User: The target is a DUF982 domain-containing protein from Mesorhizobium.

Target sequence: MKTDVSFDRPVSVALGPSKNVLVNVASANQAAEVLFTKWPNRRGPRHLEARKMVMAALEDLSQSAAARKAFVEAAEEADILVDAGDQ

Starting binder: NFEEELIENGLGKRMSVEEIMDLLRILARFLYRYFKRKGSVDEEEVRKSMYDDFYDLALLLDTDDEEEKKKAMKEFEKLVDKLIKKIIKELQ

A model of the two together, with the target as the first chain:
């Protein structure tokens, strides 16, 4: 059984205390790992929305675009977005 | 304030207790798989992730019914305890 939902395009974020670890996020599972275990201390409403949408996407493939969008917006909010992949 | 920002940005859709608990069950399954794959578990890290998400989602709760809230807290605590026991058992 498939337990992950792929994004149609990866999202690149900069993690770590000096934003020196580049991470490509290409699935709901990878997004959840970043959101729940590696997120910087700058948390706002879009971080909560991304957690909600990513959790929903882990159970429902039709939610992957919404989860990706919410993740991008959270990364912008936290100032860690490197490449949204939609340019 | 944070709650006002949620509402003003269209992010603050209110949630029922059951909707919140459904999301928390999904998080619990994700954390189970994550720590099982990792091969080790930090009980405090699991509790922190679950409790942080619970308290954040509770800000969106659509009820002021204290009895419903107490029941939800009890169910949540049981979920967290069961999750941790399941991970530890799997890693033995």
């Amino acid at each position: 059984m498939k337990t992950d939902v792929s994004f149609d395009r990866p999202v690149s974020v900069a993690l770590g205390p000096s934003k020196n670890v580049l991470v490509n996020v290409a699935s709901a599972n990878q997004a959840a790992e970043v959101l729940f275990t590696k997120w910087p201390n700058r948390r706002g409403p879009r971080h909560l929305e991304a957690r909600k949408m990513v959790m929903a996407a882990l159970e429902d493939l039709s939610q992957s675009a919404a989860a990706r969008k919410a993740f991008v917006e959270a990364a912008e909010e936290a100032d860690i977005l490197v490449d949204a992949g939609d340019q | 304030n944070f709650e006002e920002e949620l509402i003003e940005n269209g992010l603050g859709k209110r949630m029922s207790v059951e909707e919140i608990m459904d999301l928390l069950r999904i998080l619990a399954r994700f954390l189970y798989r994550y720590f099982k794959r990792k091969g080790s578990v930090d009980e405090e890290e699991v509790r922190k992730s679950m409790y942080d998400d619970f308290y954040d989602l509770a800000l969106l709760l659509d009820t002021d019914d204290e009895e419903e809230k107490k029941k939800a807290m009890k169910e949540f605590e049981k979920l967290v305890d069961k999750l941790i026991k399941k991970i530890i058992k799997e890693l033995q």

Reply: All structures and binding effects here are predictions from evaluating modelled interfaces, not measurements.

User: The first step is Phe30Ile, in binder helix 2. The phenylalanine touches target Asn29, Ala32, Glu33 and Leu58. What happens?

Reply: Predicted binding is much weaker. Isoleucine keeps target Leu58 and adds Met55 but loses the rest, probably because it cannot cover as much surface as the ring.

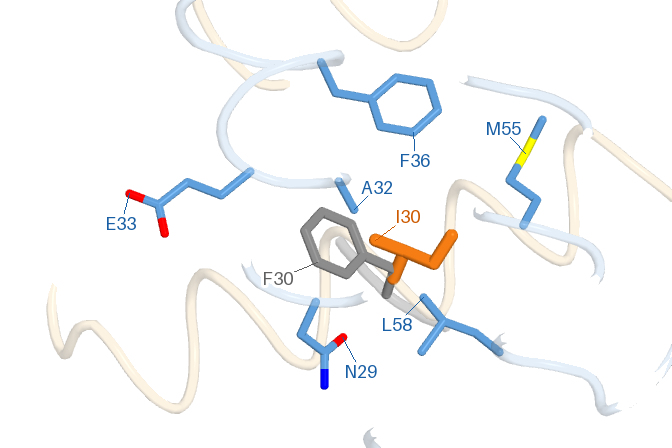
Phe30Ile with target Asn29, Ala32, Glu33 and Leu58, showing the old side chain in gray, the new in orange and the target in blue. These views use one predicted model apiece and draw its polar contacts as dashes; a bond that most other predictions lack is treated as absent in the text.

User: What about Asn9Ser in helix 1, where the asparagine only grazes target Arg46?

Reply: It outperforms the starting design in silico and becomes the reference. Ser9 and binder Glu5 both meet target Pro45, so the smaller side chain may let the helix settle closer.

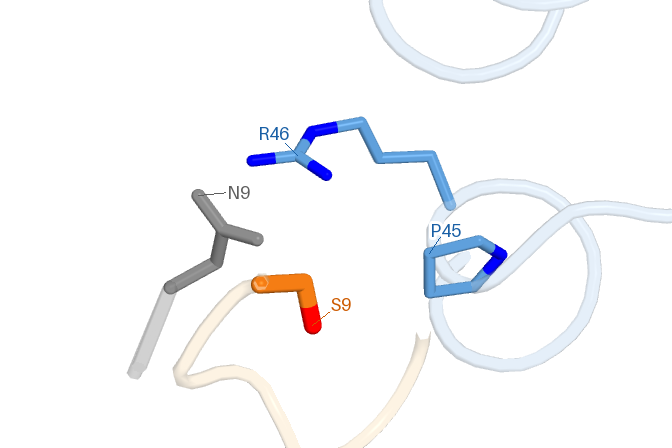
Asn9Ser with target Pro45 and Arg46.

User: And Leu61Val? This binder loop residue has no lasting target contact.

Reply: The mutation is predicted to impair binding severely. Valine makes no contact either, yet binder Leu23, Ile26 and Phe30 each lose some packing, suggesting an indirect effect through the binder's fold.

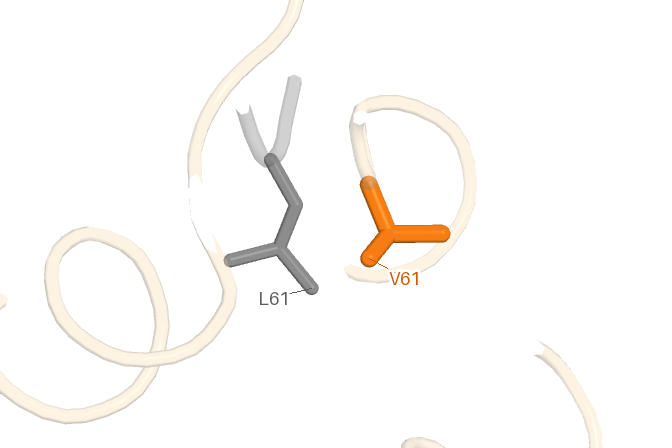
Leu61Val, with no target residue close enough to draw.

User: Binder Arg29 forms a salt bridge with target Glu59. How does Arg29Gly fare?

Reply: It is expected to be a far weaker binder. The bridge disappears and the binder shifts position. Besides removing the charge, glycine may loosen helix 2.

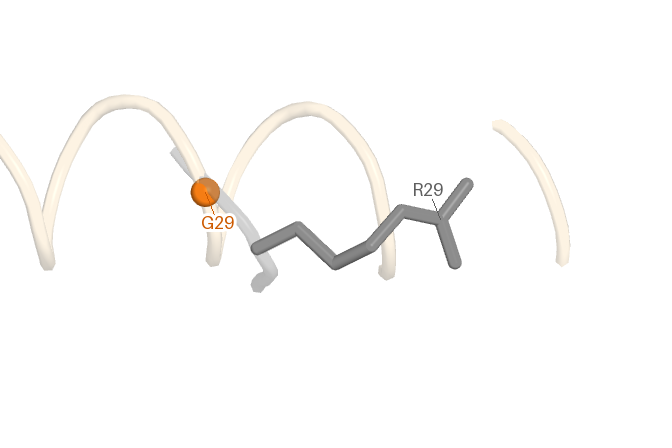
Arg29Gly, with the old binder overlaid on the new pose and no target residue in range.

User: Next is Lys13Tyr, at a binder loop position without a regular target partner.

Reply: This underperforms badly in silico. Tyrosine reaches target Pro45, but the binder moves, and its Phe2 and Ser9 lose that proline. The ring seems to displace existing packing.

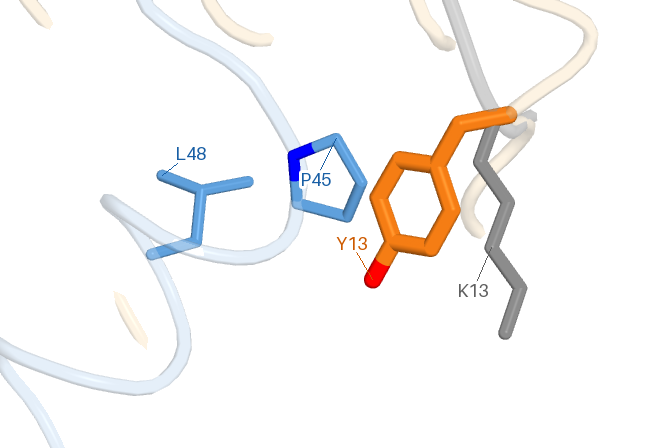
Lys13Tyr near target Pro45 and Leu48, with the old binder overlaid on the new pose.

User: In the same loop, Leu11 rests against target Pro45, Arg46 and Glu49. What does Leu11Tyr do?

Reply: Predicted binding is far weaker. Tyrosine keeps target Glu49 and hydrogen-bonds to Lys52, but leaves Pro45 and Arg46. Binder Ser9 also loses the proline, so the ring may be too bulky here.

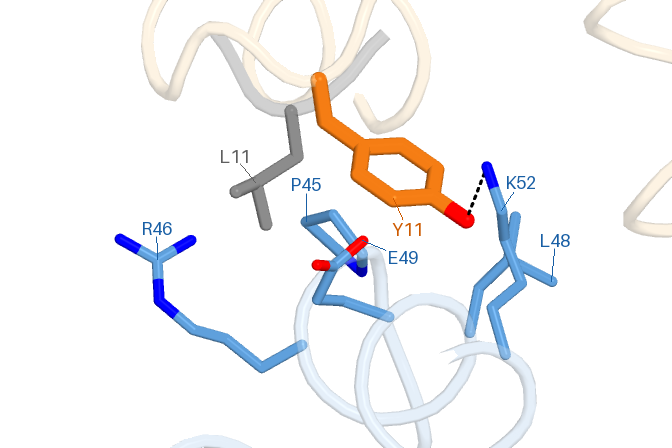
Leu11Tyr with target Pro45, Arg46, Glu49 and Lys52.

User: This step combines Tyr34Leu and Asp53Thr. Binder Tyr34 touches target Glu33 and Thr37, while Asp53, in helix 3, touches target Phe36 and forms a salt bridge with Arg51.

Reply: Together they are predicted to improve binding, and both enter the reference. Leu34 keeps target Glu33, while binder Glu45 picks up Thr37. Thr53 still meets target Phe36 and now hydrogen-bonds to Arg51. Threonine may suit an aromatic neighbour better than a charged aspartate does, but neither mutation can be credited alone.

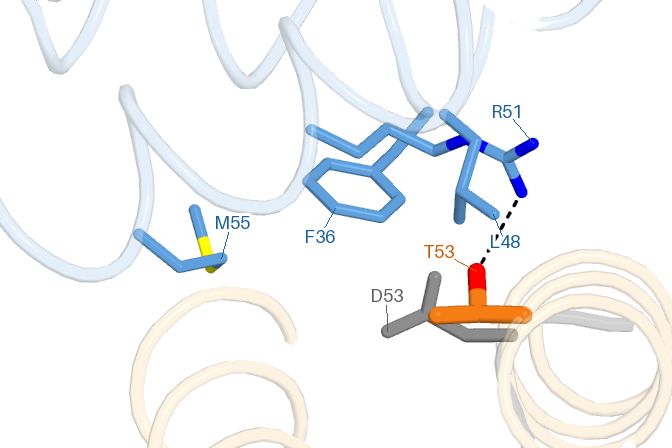
Asp53Thr with target Phe36 and Arg51.

User: What about Asp62Asn, in a binder loop with no persistent target contact at that position?

Reply: It is expected to be a weaker binder. Asparagine finds no partner either, and binder Asp52 loses packing against target Arg43. The contacts offer no clear link between the two.

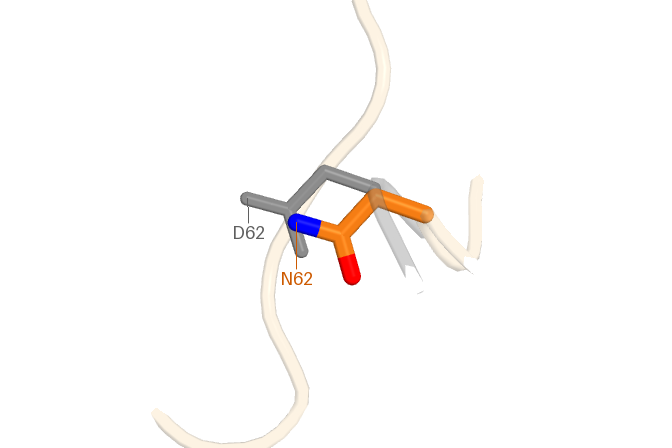
Asp62Asn, with no target residue near enough to show.

User: Binder Glu45, in helix 3, lies against target Thr37. And Glu45Ser?

Reply: Predicted binding is about the same, so the reference stands. Serine no longer reaches target Thr37, a contact that appears dispensable.

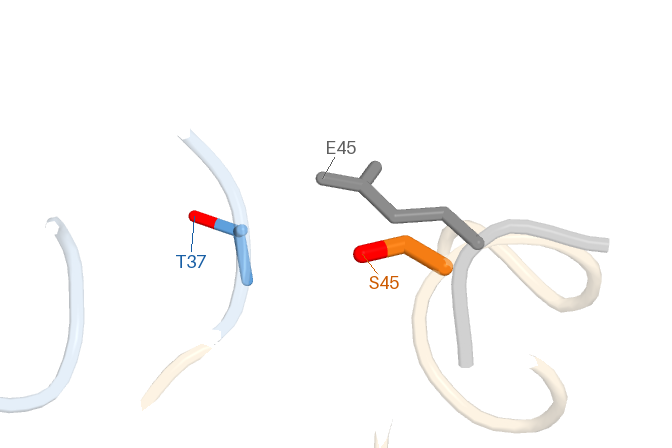
Glu45Ser with target Thr37.

User: How about Leu27Trp? This helix 2 leucine meets target Phe36 and Met55.

Reply: It greatly underperforms the reference in silico. Tryptophan keeps both partners, while binder Ser9 loses target Pro45. Crowding is plausible, though the contacts do not establish it.

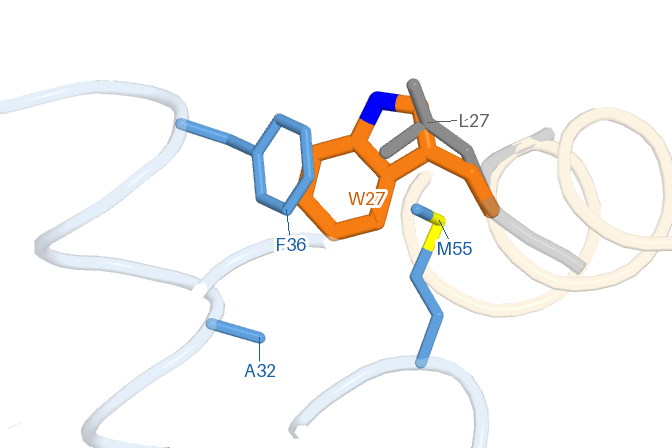
Leu27Trp with target Ala32, Phe36 and Met55.

User: Back at binder Phe30, with its ring against target Asn29, Ala32, Glu33 and Leu58, what does Phe30Arg do?

Reply: It is predicted to impair binding greatly, and no reliable bound arrangement emerges. Since neither isoleucine nor arginine substitutes well, the site probably favors a broad, nonpolar ring.

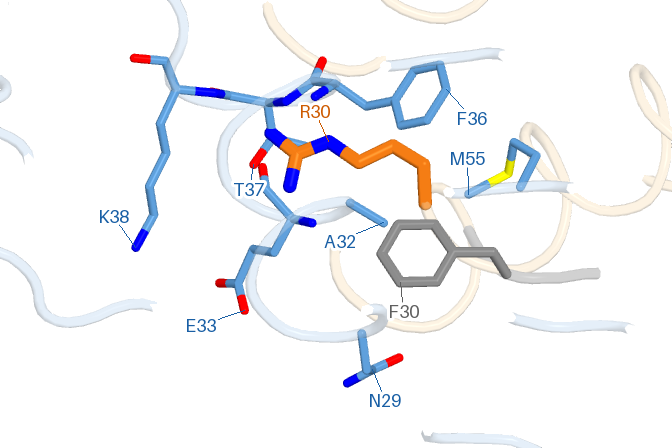
Phe30Arg overlaid on the earlier pose, with target Asn29, Ala32, Glu33 and Phe36.

User: Binder Asp56 forms salt bridges with target Arg43 and Arg51 and touches Leu48. What happens with Asp56Arg?

Reply: Predicted binding is much weaker, and the binder cannot be placed with confidence. A positive charge facing these target arginines likely turns attraction into repulsion.

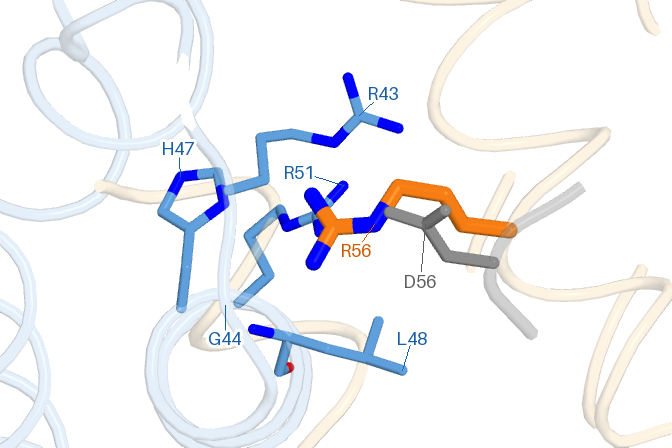
Asp56Arg overlaid on the earlier pose, with target Arg43, Leu48 and Arg51.

User: And Thr53Pro, replacing the threonine that contacts target Phe36 and hydrogen-bonds to Arg51?

Reply: This variant is expected to be a much weaker binder, with no dependable placement on the target. Proline cannot keep that side-chain hydrogen bond and probably distorts helix 3.

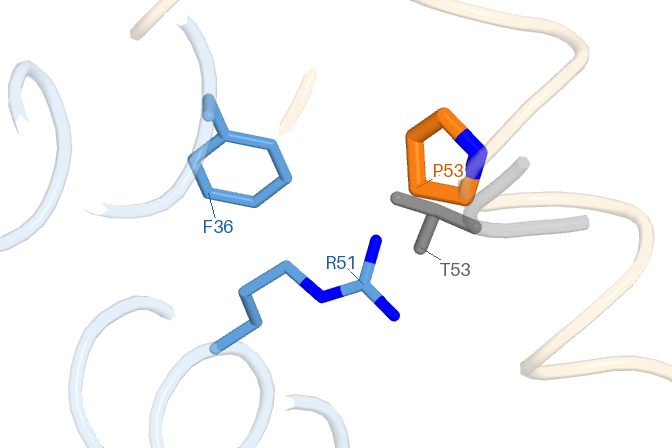
Thr53Pro with target Phe36 and Arg51.

User: Now Leu11Ile, at the loop leucine touching target Pro45, Arg46 and Glu49.

Reply: It roughly matches the reference in silico and is not kept. Isoleucine holds target Arg46 and Glu49 while losing Pro45. Taken with the tyrosine result, this suggests a preference for leucine-sized aliphatic side chains.

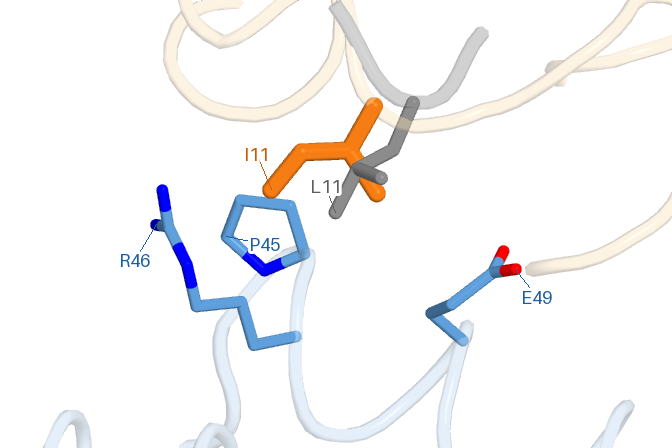
Leu11Ile with target Pro45, Arg46 and Glu49.

User: Binder Arg33, in helix 2, touches target Thr3. What about Arg33Asn?

Reply: Little change in binding is predicted, and the reference stays. The shorter asparagine loses target Thr3, and binder Glu45 loses Thr37; neither contact seems important.

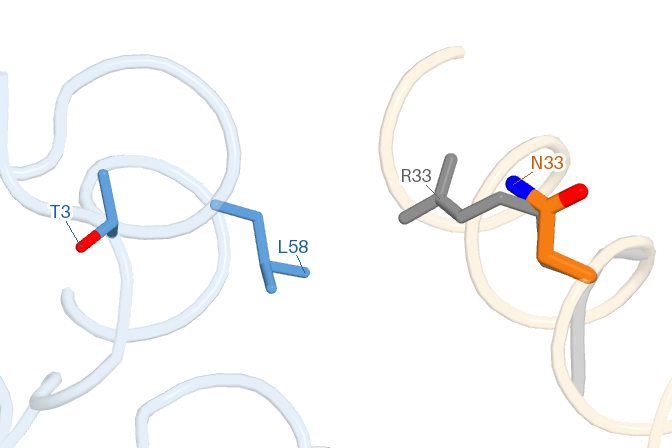
Arg33Asn with target Thr3 and Leu58.

User: How does Asp52Glu fare? The binder's aspartate lies against target Arg43 and forms a salt bridge with it.

Reply: Predicted binding is essentially unchanged, so Asp52 remains. Glutamate still touches the arginine but lacks the bridge. Keeping a negative charge nearby may be enough.

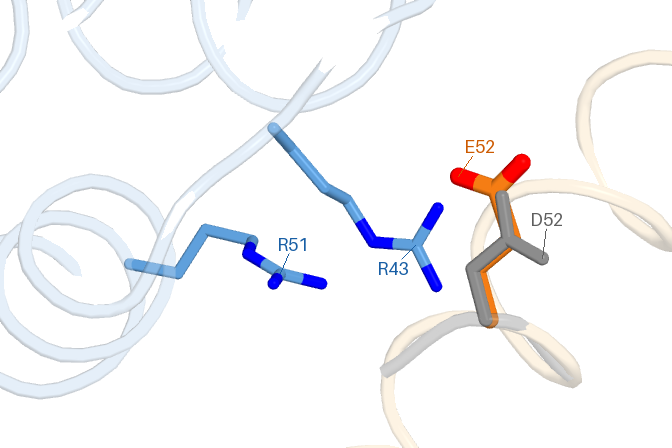
Asp52Glu with target Arg43 and Arg51.

User: Next is Leu57Glu, where the helix 3 leucine nestles against target Leu48 and Lys52.

Reply: It underperforms by a wide margin in silico. Glutamate gains a salt bridge with target Arg51, but the binder is repositioned and its Phe2 loses target Gly44, Pro45 and Leu48. The charge pair apparently cannot replace the nonpolar packing.

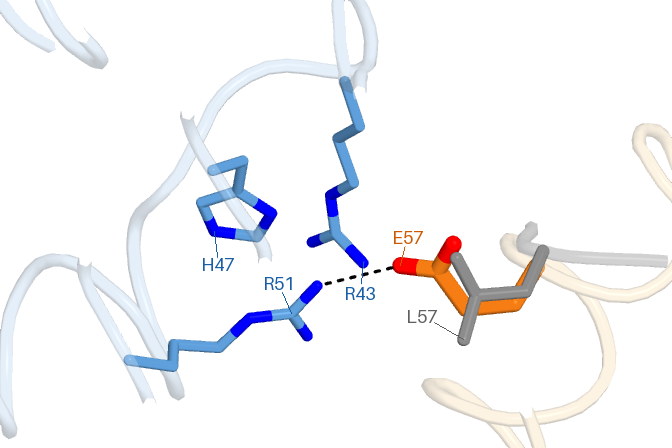
Leu57Glu with target Arg43, His47 and Arg51, the old binder overlaid on the new pose.

User: Binder Ser49, in helix 3, hydrogen-bonds to the backbone of target Phe36. What does Ser49Ile do?

Reply: It is predicted to improve binding and becomes the reference. Isoleucine trades the hydrogen bond for packing against target Phe36. Binder Leu60 also gains target Lys52, while binder Glu45 loses Thr37. Extra nonpolar cover for the phenylalanine likely outweighs the lost bond.

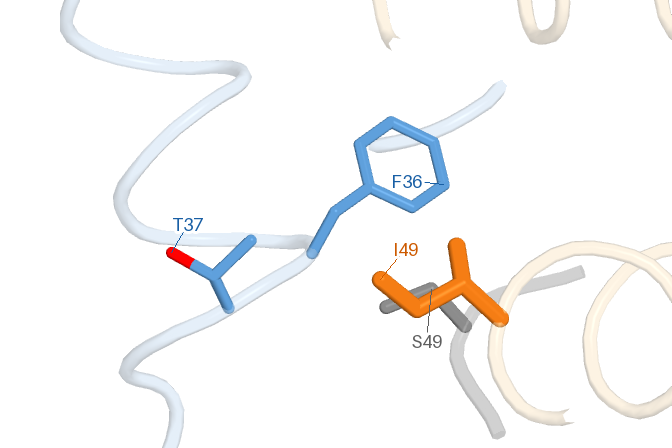
Ser49Ile with target Phe36 and Thr37.

User: Which design is best overall, and what does this target want?

Reply: The best carries Asn9Ser, Tyr34Leu, Ser49Ile and Asp53Thr. It has a confidently modelled interface and is expected to be a far stronger binder than the starting design.

Final binder: NFEEELIESGLGKRMSVEEIMDLLRILARFLYRLFKRKGSVDEEEVRKIMYDTFYDLALLLDTDDEEEKKKAMKEFEKLVDKLIKKIIKELQ

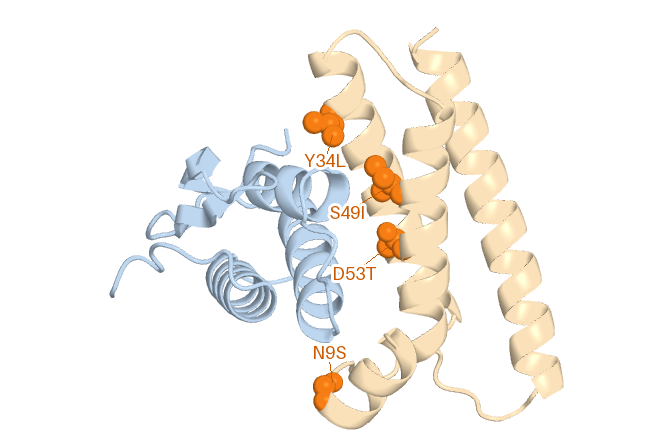
The final complex, with the target pale blue, the binder pale orange and mutated side chains as orange spheres.

The predictions favor nonpolar packing around target Phe36, Met55 and Leu58: an aromatic ring at binder position 30, leucine rather than tryptophan at 27, and isoleucine at 49. Thr53 joins this patch, though its gain is only seen together with Leu34. Binder Leu57 should stay nonpolar against target Leu48 and Lys52. Around target Pro45 and Arg46, they favor a small residue at binder position 9 and leucine or isoleucine at 11.

They also favor complementary charges, with binder Arg29 facing target Glu59 and binder Asp56 facing target Arg43 and Arg51. Binder positions 33, 45 and 52 tolerate the substitutions tried.

The predictions argue against tyrosine at binder positions 11 and 13, glycine at 29, proline at 53, and charge reversal at 56. Binder Leu61 and Asp62 are also best left alone, even though neither steadily touches the target.